# Tuning a nanobody against a bacterial ABM domain-containing protein

The target is a bacterial ABM domain-containing protein: MSGQQVTVTARLKVKQGLEDRLREEFEPVIALTRSEDGCINYDLHQSIEDPSLFLLHENWASQAILDLHLQQPYIRALGAKAEEFLVEPPEVKLWQQIVNN

The starting nanobody, numbered sequentially like the target, is: QVQLVETGGGLVQPGGSLKLSCAASGSISSGNIMGWYRQAPGKQRELVATMSSRGTIYSEDSVKGRFTISRDNAKNTVYLQMNSLKPEDTAVYYCNAFDLRSLFREYWGQGTQVTVSS

Structure prediction before any mutation:
């Protein structure tokens, strides 16, 4: 039973000089995440104005699918290393799209 | 500070059952994921099963059908019912909690020994 689609934004602030480390860490995660059932998109962005600032923009078919994604071993492994290259914990926000027809 | 306290480990014969319990004390968010990992001697710690506060379960294939994870959100307590235990289930079982608001806030218990032998 699918629920309502969930949009996720994750703001990531990288330690100075470790921007390439973030890209390298996320490369395999992006590939794996996009292959998960119910992942609609999983897109990493770098700020034009501040190269140390990154944004993940994601859409998931339901909250339950997002919850399952967040329990994947490779997500947990990435999270365990994040302190090495991020200045602070990611800022993660969940959204519901206001439907337009 | 969050502290996780495991109980329920012990010695059991093959085919037997045990129920592990882990209670979280301190301030933990309502959006947490709780669960169980295990580490056998000389091996890496491995995931057994986890459950989101909404009830979404992720479990290792080798324990599906034998182990059942459940939780009581009001008590911030997670349980692992282990049935049909085998010698290869022998390990230290660790409780884990993970805060969904921050991918980096992880908490680990001290572990409880489960030994399956005749």
């Amino acid at each position: 039973m699918s629920g309502q689609q969930v949009t996720v934004t994750a703001r990531l602030k990288v330690k100075q000089g470790l921007e390439d480390r973030l890209r390298e860490e996320f490369e395999p995660v992006i590939a794996l995440t996009r292959s998960e059932d119910g992942c609609i998109n999983y897109d990493l962005h770098q700020s034009i104005e501040d190269p140390s600032l990154f944004l993940l923009h994601e859409n998931w078919a339901s909250q339950a699918i997002l919850d399952l994604h967040l329990q994947q071993p490779y997500i947990r492994a990435l999270g365990a290393k994040a302190e090495e290259f991020l200045v602070e914990p990611p800022e993660v926000k969940l959204w519901q799209q206001i439907v337009n027809n | 500070q969050v502290q996780l306290v495991e109980t329920g480990g012990g010695l059991v014969q093959p085919g037997g059952s045990l129920k592990l319990s882990c209670a979280a004390s301190g301030s933990i968010s309502s959006g947490n994921i709780m669960g169980w990992y295990r580490q056998a001697p000389g091996k890496q710690r491995e995931l057994v099963a986890t459950m989101s506060s909404r009830g979404t379960i992720y479990s290792e294939d080798s324990v599906k059908g034998r182990f059942t994870i459940s939780r009581d959100n009001a008590k911030n307590t997670v349980y692992l019912q282990m049935n049909s235990l085998k010698p290869e289930d022998t390990a230290v079982y660790y409780c884990n909690a993970f805060d969904l608001r921050s991918l980096f806030r992880e908490y680990w218990g001290q572990g409880t020994q489960v030994t399956v032998s005749s």

All structures and effects described here come from computation, not from experiment.

1. The first candidate is R101L, at a binder CDR3 arginine that makes no lasting contact with the target. The substitution is predicted to be neutral. Leucine finds no steady partner either, which probably explains why losing the charge matters so little. The starting design remains the parent, the best design so far, on which the next candidate is built.

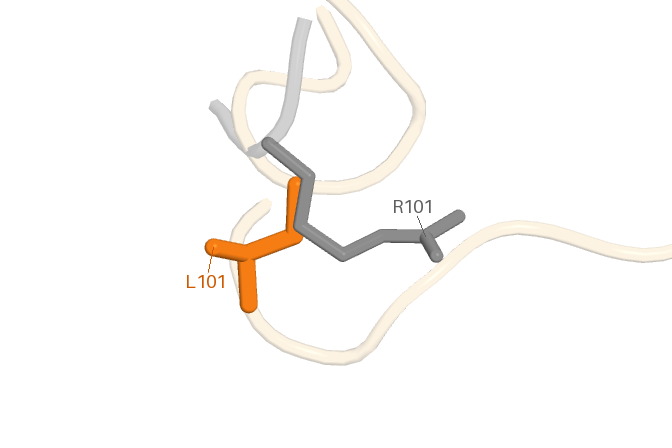
R101L, with no target residue near enough to draw; close-ups show old side chains in gray, new ones in orange and target residues in blue. Dashes in these pictures mark polar contacts in a single prediction; the text counts only contacts that most of the models share.

2. Y58F removes the hydroxyl from a CDR2 tyrosine lying against target Q71 and P73. The change is predicted to be harmless but no improvement, so the parent stays. Phenylalanine keeps both contacts and adds target L68, suggesting that the hydroxyl is dispensable.

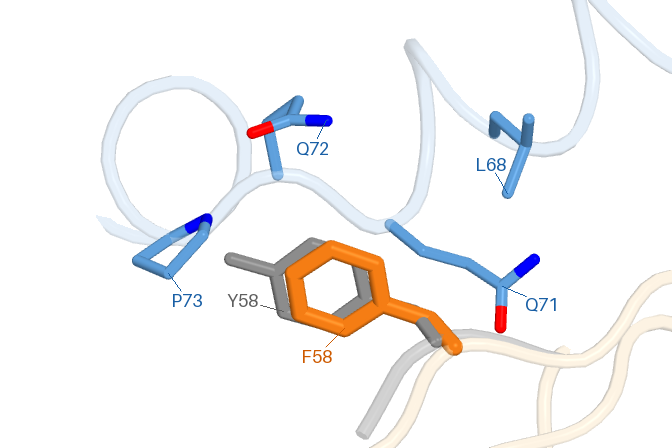
Y58F beside target L68, Q71, Q72 and P73.

3. N96S+F98Y changes two CDR3 neighbors of target R76: N96 hydrogen bonds to it, and F98 rests against it. Predicted binding is about the same, and neither substitution is kept. Serine only grazes R76, while tyrosine preserves the ring contact. The hydrogen bond seems to count for little, unless tyrosine offsets its loss.

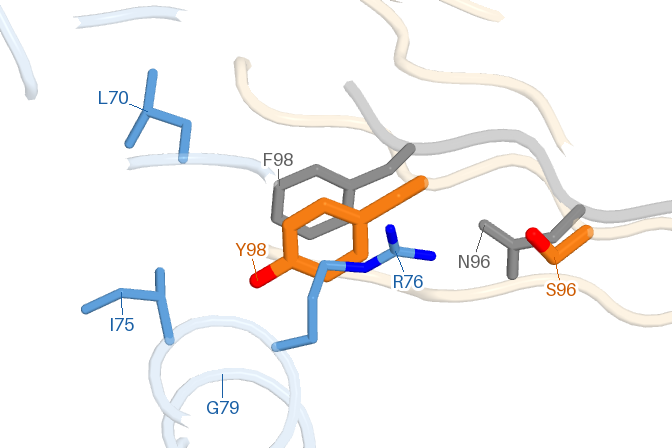
N96S+F98Y near target L70, I75, R76 and G79.

4. M51I replaces a CDR2 methionine whose contact with target Q71 is a backbone hydrogen bond. It is predicted to be neutral and is not adopted. Isoleucine hardly reaches Q71, while binder L103 picks up target P90. These small shifts may cancel out.

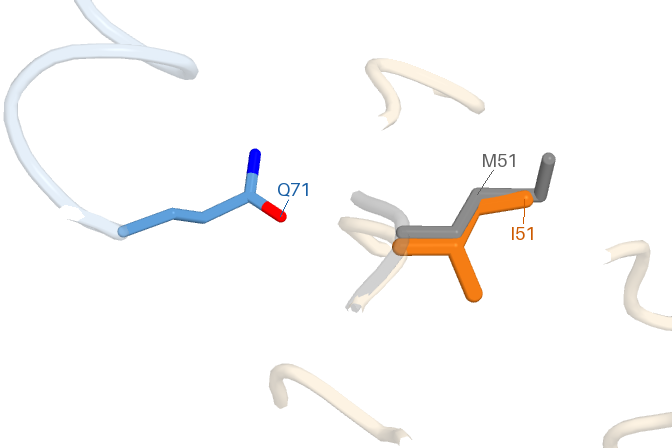
M51I next to target Q71.

5. I33L+I57Y+Y58F spans CDR1 and CDR2. Binder I33 sits against target L70 and Q71, I57 skims L68 and Q71, and Y58 covers Q71 and P73. This candidate is predicted to bind far more weakly and is dropped. The nanobody cannot be placed reliably, so there are no new contacts to interpret. Because Y58F alone is tolerated, suspicion falls on the other two substitutions or on the combination.

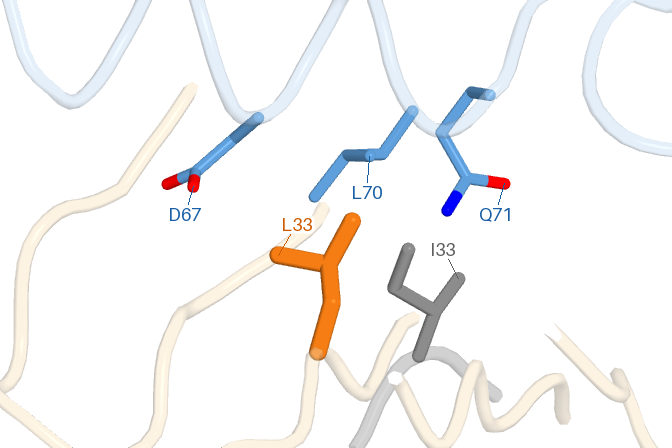
I33L with target D67, L70 and Q71.

6. R101L+R105P+E106D reworks CDR3. Neither arginine has a steady contact, while E106 forms a salt bridge with target R76. The trio is predicted to boost binding greatly and becomes the parent. Binder L101 now lies on V92 and L94 in a target strand, and D106 keeps the salt bridge. Binder L103 gains a backbone hydrogen bond to R76 as Y37 and N96 lose their bonds to it, and binder F104 trades target G79 for E83. Since R101L alone changes little, the rigid proline (itself without a steady contact) and the shorter aspartate may reshape the loop so that leucine reaches a hydrophobic patch.

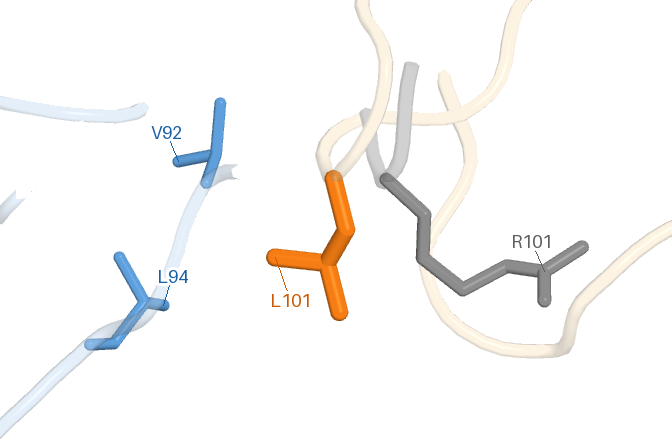
R101L with target V92 and L94.

7. I33L is now tried alone, at a CDR1 isoleucine touching target Q71. It is predicted to be strongly deleterious and is discarded. Leucine contacts target Q71 and R76, and binder Y37 and N96 regain their bonds to R76, but binder M51 and L103 lose their backbone hydrogen bonds. The two side chains are isomers, so shape is the likely issue: moving the branch point may nudge the neighboring loops out of place.

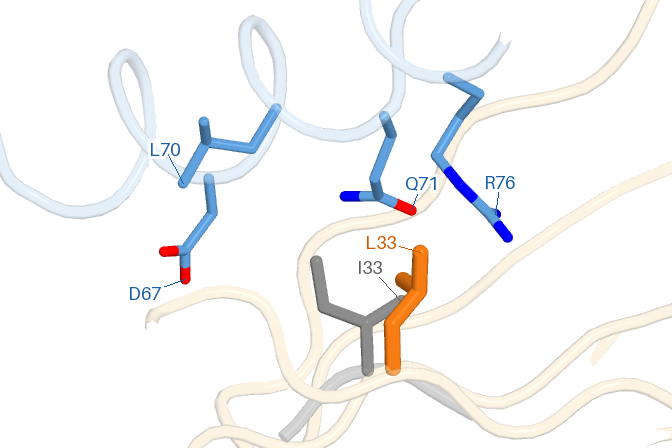
I33L among target D67, L70, Q71 and R76.

8. R54G+F104L+D106E alters three contacting residues. In CDR2, R54 touches target Q63 and pairs with D67; in CDR3, F104 lies on target A82, E83, P89 and P90, and D106 pairs with R76. The candidate is predicted to bind much worse, so the parent stands. Glycine merely brushes D67, and leucine retains only P89. E106 keeps the salt bridge, but binder L103 loses its backbone bond. Reduced packing is a plausible cause, though no one substitution can be singled out.

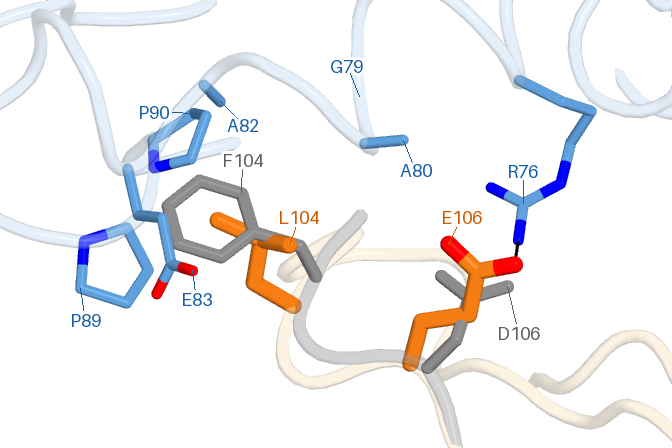
F104L+D106E near target R76, A82, E83, P89 and P90.

9. L101F+S102G+F104Y stays within CDR3, where L101 touches target V92 and L94, S102 has no steady partner, and F104 spans target A82, E83, P89 and P90. The set is predicted to diminish binding sharply and is rejected. F101 keeps the strand contacts and G102 stays free, but Y104 holds only P89, and L103 loses its bond to target R76. The hydroxyl may fit poorly in this largely nonpolar site, or glycine may loosen the loop.

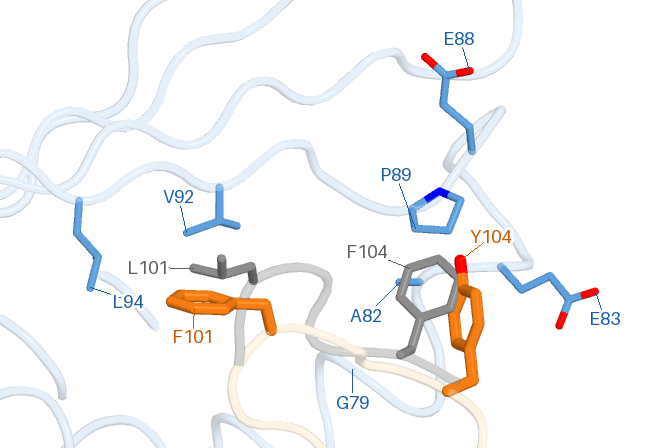
L101F+F104Y near target A82, E83, P89, V92 and L94.

10. Next is S52N+Y58N+L103Q. In CDR2, S52 hydrogen bonds to target D67, and Y58 covers target L68, Q71, Q72 and P73; in CDR3, L103 has its backbone bond to target R76. The result is predicted to be very harmful, and the parent is retained. No trustworthy arrangement of the complex emerges. Making two large, mostly hydrophobic side chains polar could cost packing, and asparagine could crowd the serine's site, but both ideas are conjecture.

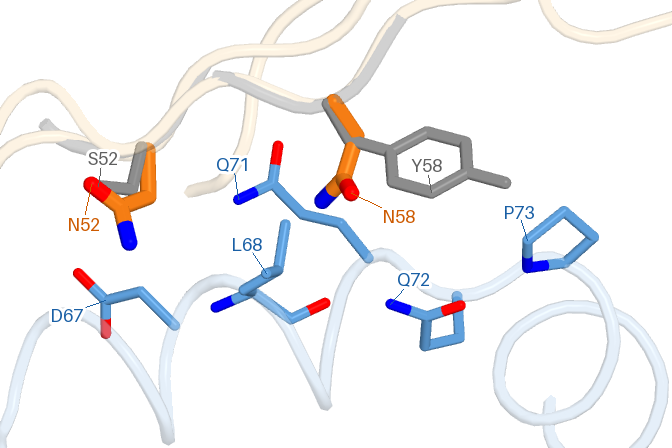
S52N+Y58N, overlaid on the parent's pose, with target D67, L68, Q71, Q72 and P73.

11. T50P+M51L+F98W replaces two CDR2 residues that hydrogen bond to target Q71, plus the CDR3 ring against target R76. This candidate is predicted to bind far more weakly and is set aside. Its position on the target is too uncertain to read contacts from. Proline lacks both threonine's hydroxyl and a backbone NH, so it may disrupt the start of CDR2, while tryptophan may be too bulky.

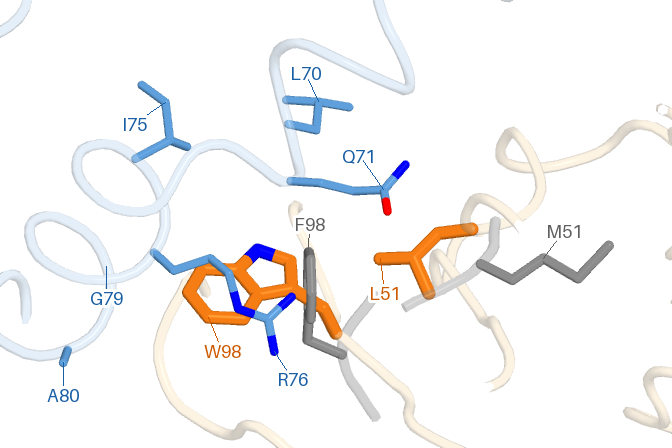
M51L+F98W near target L70, Q71, I75 and R76.

12. L100K puts a positive charge on a CDR3 position that rests against target L70. The substitution is predicted to be beneficial, making this the new parent. Lysine still touches L70 and adds a salt bridge to target D67, which binder R54 gives up. Binder F98 gains target L70, the backbone bond to target Q71 passes from binder M51 to T50, and binder L101 loses target L94. Lysine probably suits this spot because its hydrocarbon stem can pack while its tip reaches the acid.

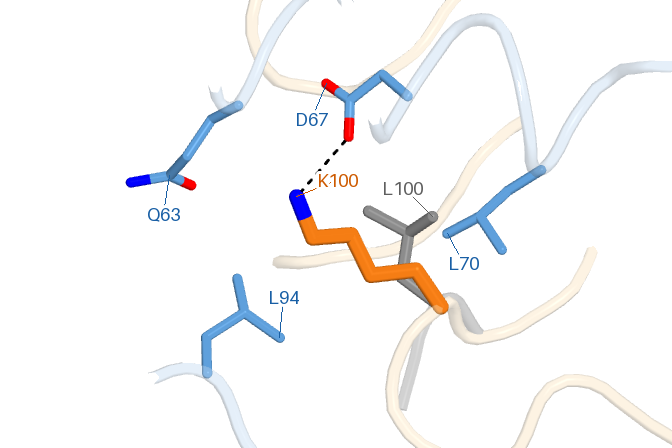
L100K with target Q63, D67, L70 and L94.

13. F98I+S102A changes the CDR3 ring lying on target L70 and R76, and a serine that just skims target P89, P90 and V92. The pair is predicted to bind much worse and is not kept. Isoleucine holds only R76, and alanine meets target I75. Binder K100 loses both L70 and its salt bridge to target D67, which returns to binder R54. The ring may help position the lysine, although an effect of alanine cannot be excluded.

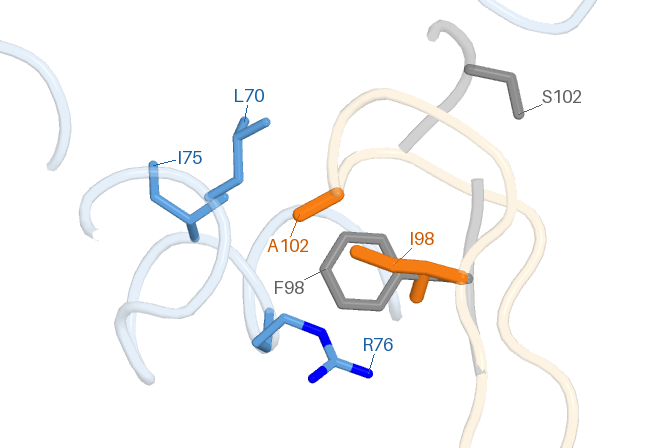
F98I+S102A with target L70, I75 and R76, the parent overlaid on the candidate's pose.

14. N32L+Y58L replaces a CDR1 asparagine with no steady contact and the CDR2 tyrosine on target Q71, Q72 and P73. The candidate is predicted to bind more tightly and takes over as parent. L32 still has no regular partner, while L58 trades P73 for target L68. Binder F98 gains Q71, the backbone bond to Q71 returns from binder T50 to M51, and binder L101 stops packing against target V92. Leucine may fit more snugly beside L68, though N32L could contribute indirectly.

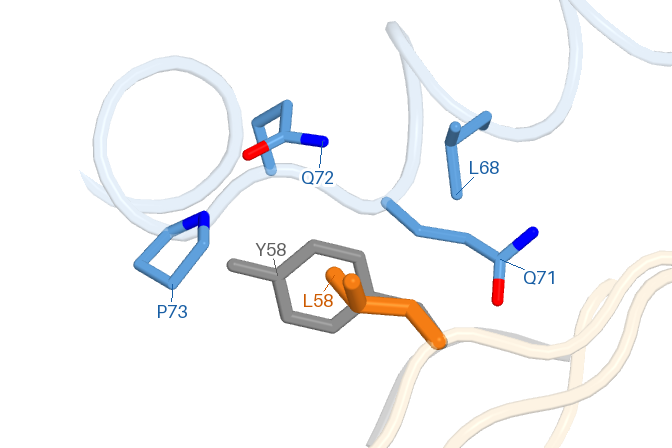
Y58L beside target L68, Q71, Q72 and P73.

15. I57Y+F104L changes a CDR2 isoleucine that grazes target L68 and Q71, and the CDR3 ring now nestled among target G79, A82, L86, P89 and P90. It is predicted to diminish binding severely, leaving the parent in place. Tyrosine stays peripheral, leucine loses A82 and L86, and binder M51 loses its backbone bond. Leucine is probably too small to fill the site, but I57Y may share the blame.

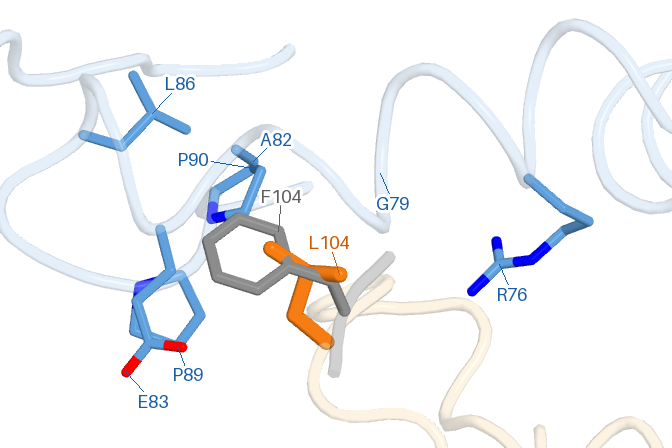
F104L among target G79, A82, L86, P89 and P90.

16. L101A+L103V+D106Y alters CDR3. L101 shares a backbone-to-backbone hydrogen bond with target V92; L103 lies on target L70, P90 and V92 and bonds to R76; and D106 pairs with R76. The set is predicted to be highly deleterious and is dropped. A101 and V103 scarcely reach the target. Y106 leans on target R76 and G79 and bonds to the backbone of R76, but the salt bridge is gone. Lost packing and lost charge pairing could both contribute.

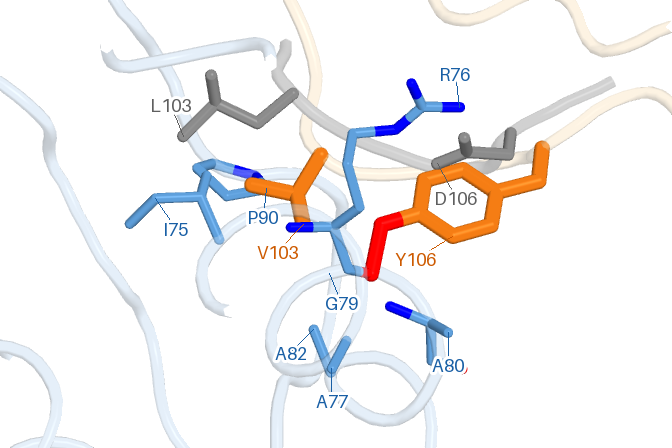
L103V+D106Y near target I75, R76, G79 and P90.

The best design is candidate 14, which carries N32L+Y58L+L100K+R101L+R105P+E106D. Its interface is modelled with confidence, and it is predicted to bind far better than the start: QVQLVETGGGLVQPGGSLKLSCAASGSISSGLIMGWYRQAPGKQRELVATMSSRGTILSEDSVKGRFTISRDNAKNTVYLQMNSLKPEDTAVYYCNAFDKLSLFPDYWGQGTQVTVSS

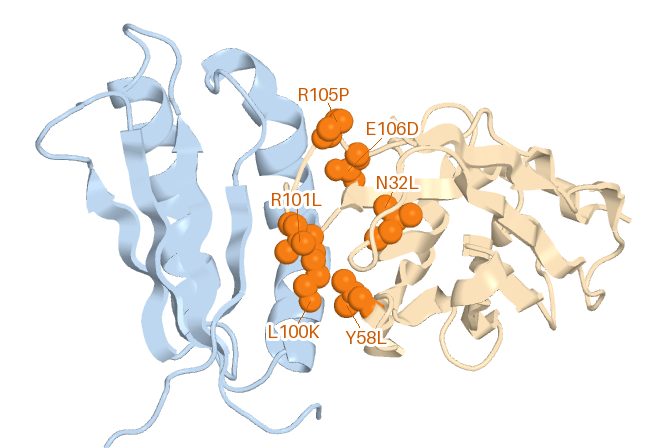
The final complex, with the target in pale blue, the binder in pale orange and side chains that differ from the start as orange spheres.

The predictions favor a binder that grips the target's helical surface around D67, Q71 and R76 while CDR3 covers the nonpolar patch extending to P90 and V92. On the binder, that means lysine at 100 to pair with target D67, the only substitution that helps on its own, and an acid at 106 for target R76, best as aspartate alongside L101 and P105. Binder I33, T50, M51 and T56 surround target Q71, and S52 offers a hydrogen bond to D67. Hydrophobic packing is best served by leucine at binder positions 58 and 103, a phenylalanine-sized ring at 98 and phenylalanine at 104.

The predictions argue most directly against leucine at binder position 33, however conservative it looks. They also disfavor replacing F104 with leucine or tyrosine, F98 with isoleucine or tryptophan, or L103 with valine or glutamine, as well as proline at 50, tyrosine at 57 or 106, and asparagine at 58. These latter warnings are less certain, because each comes from substitutions made in combination.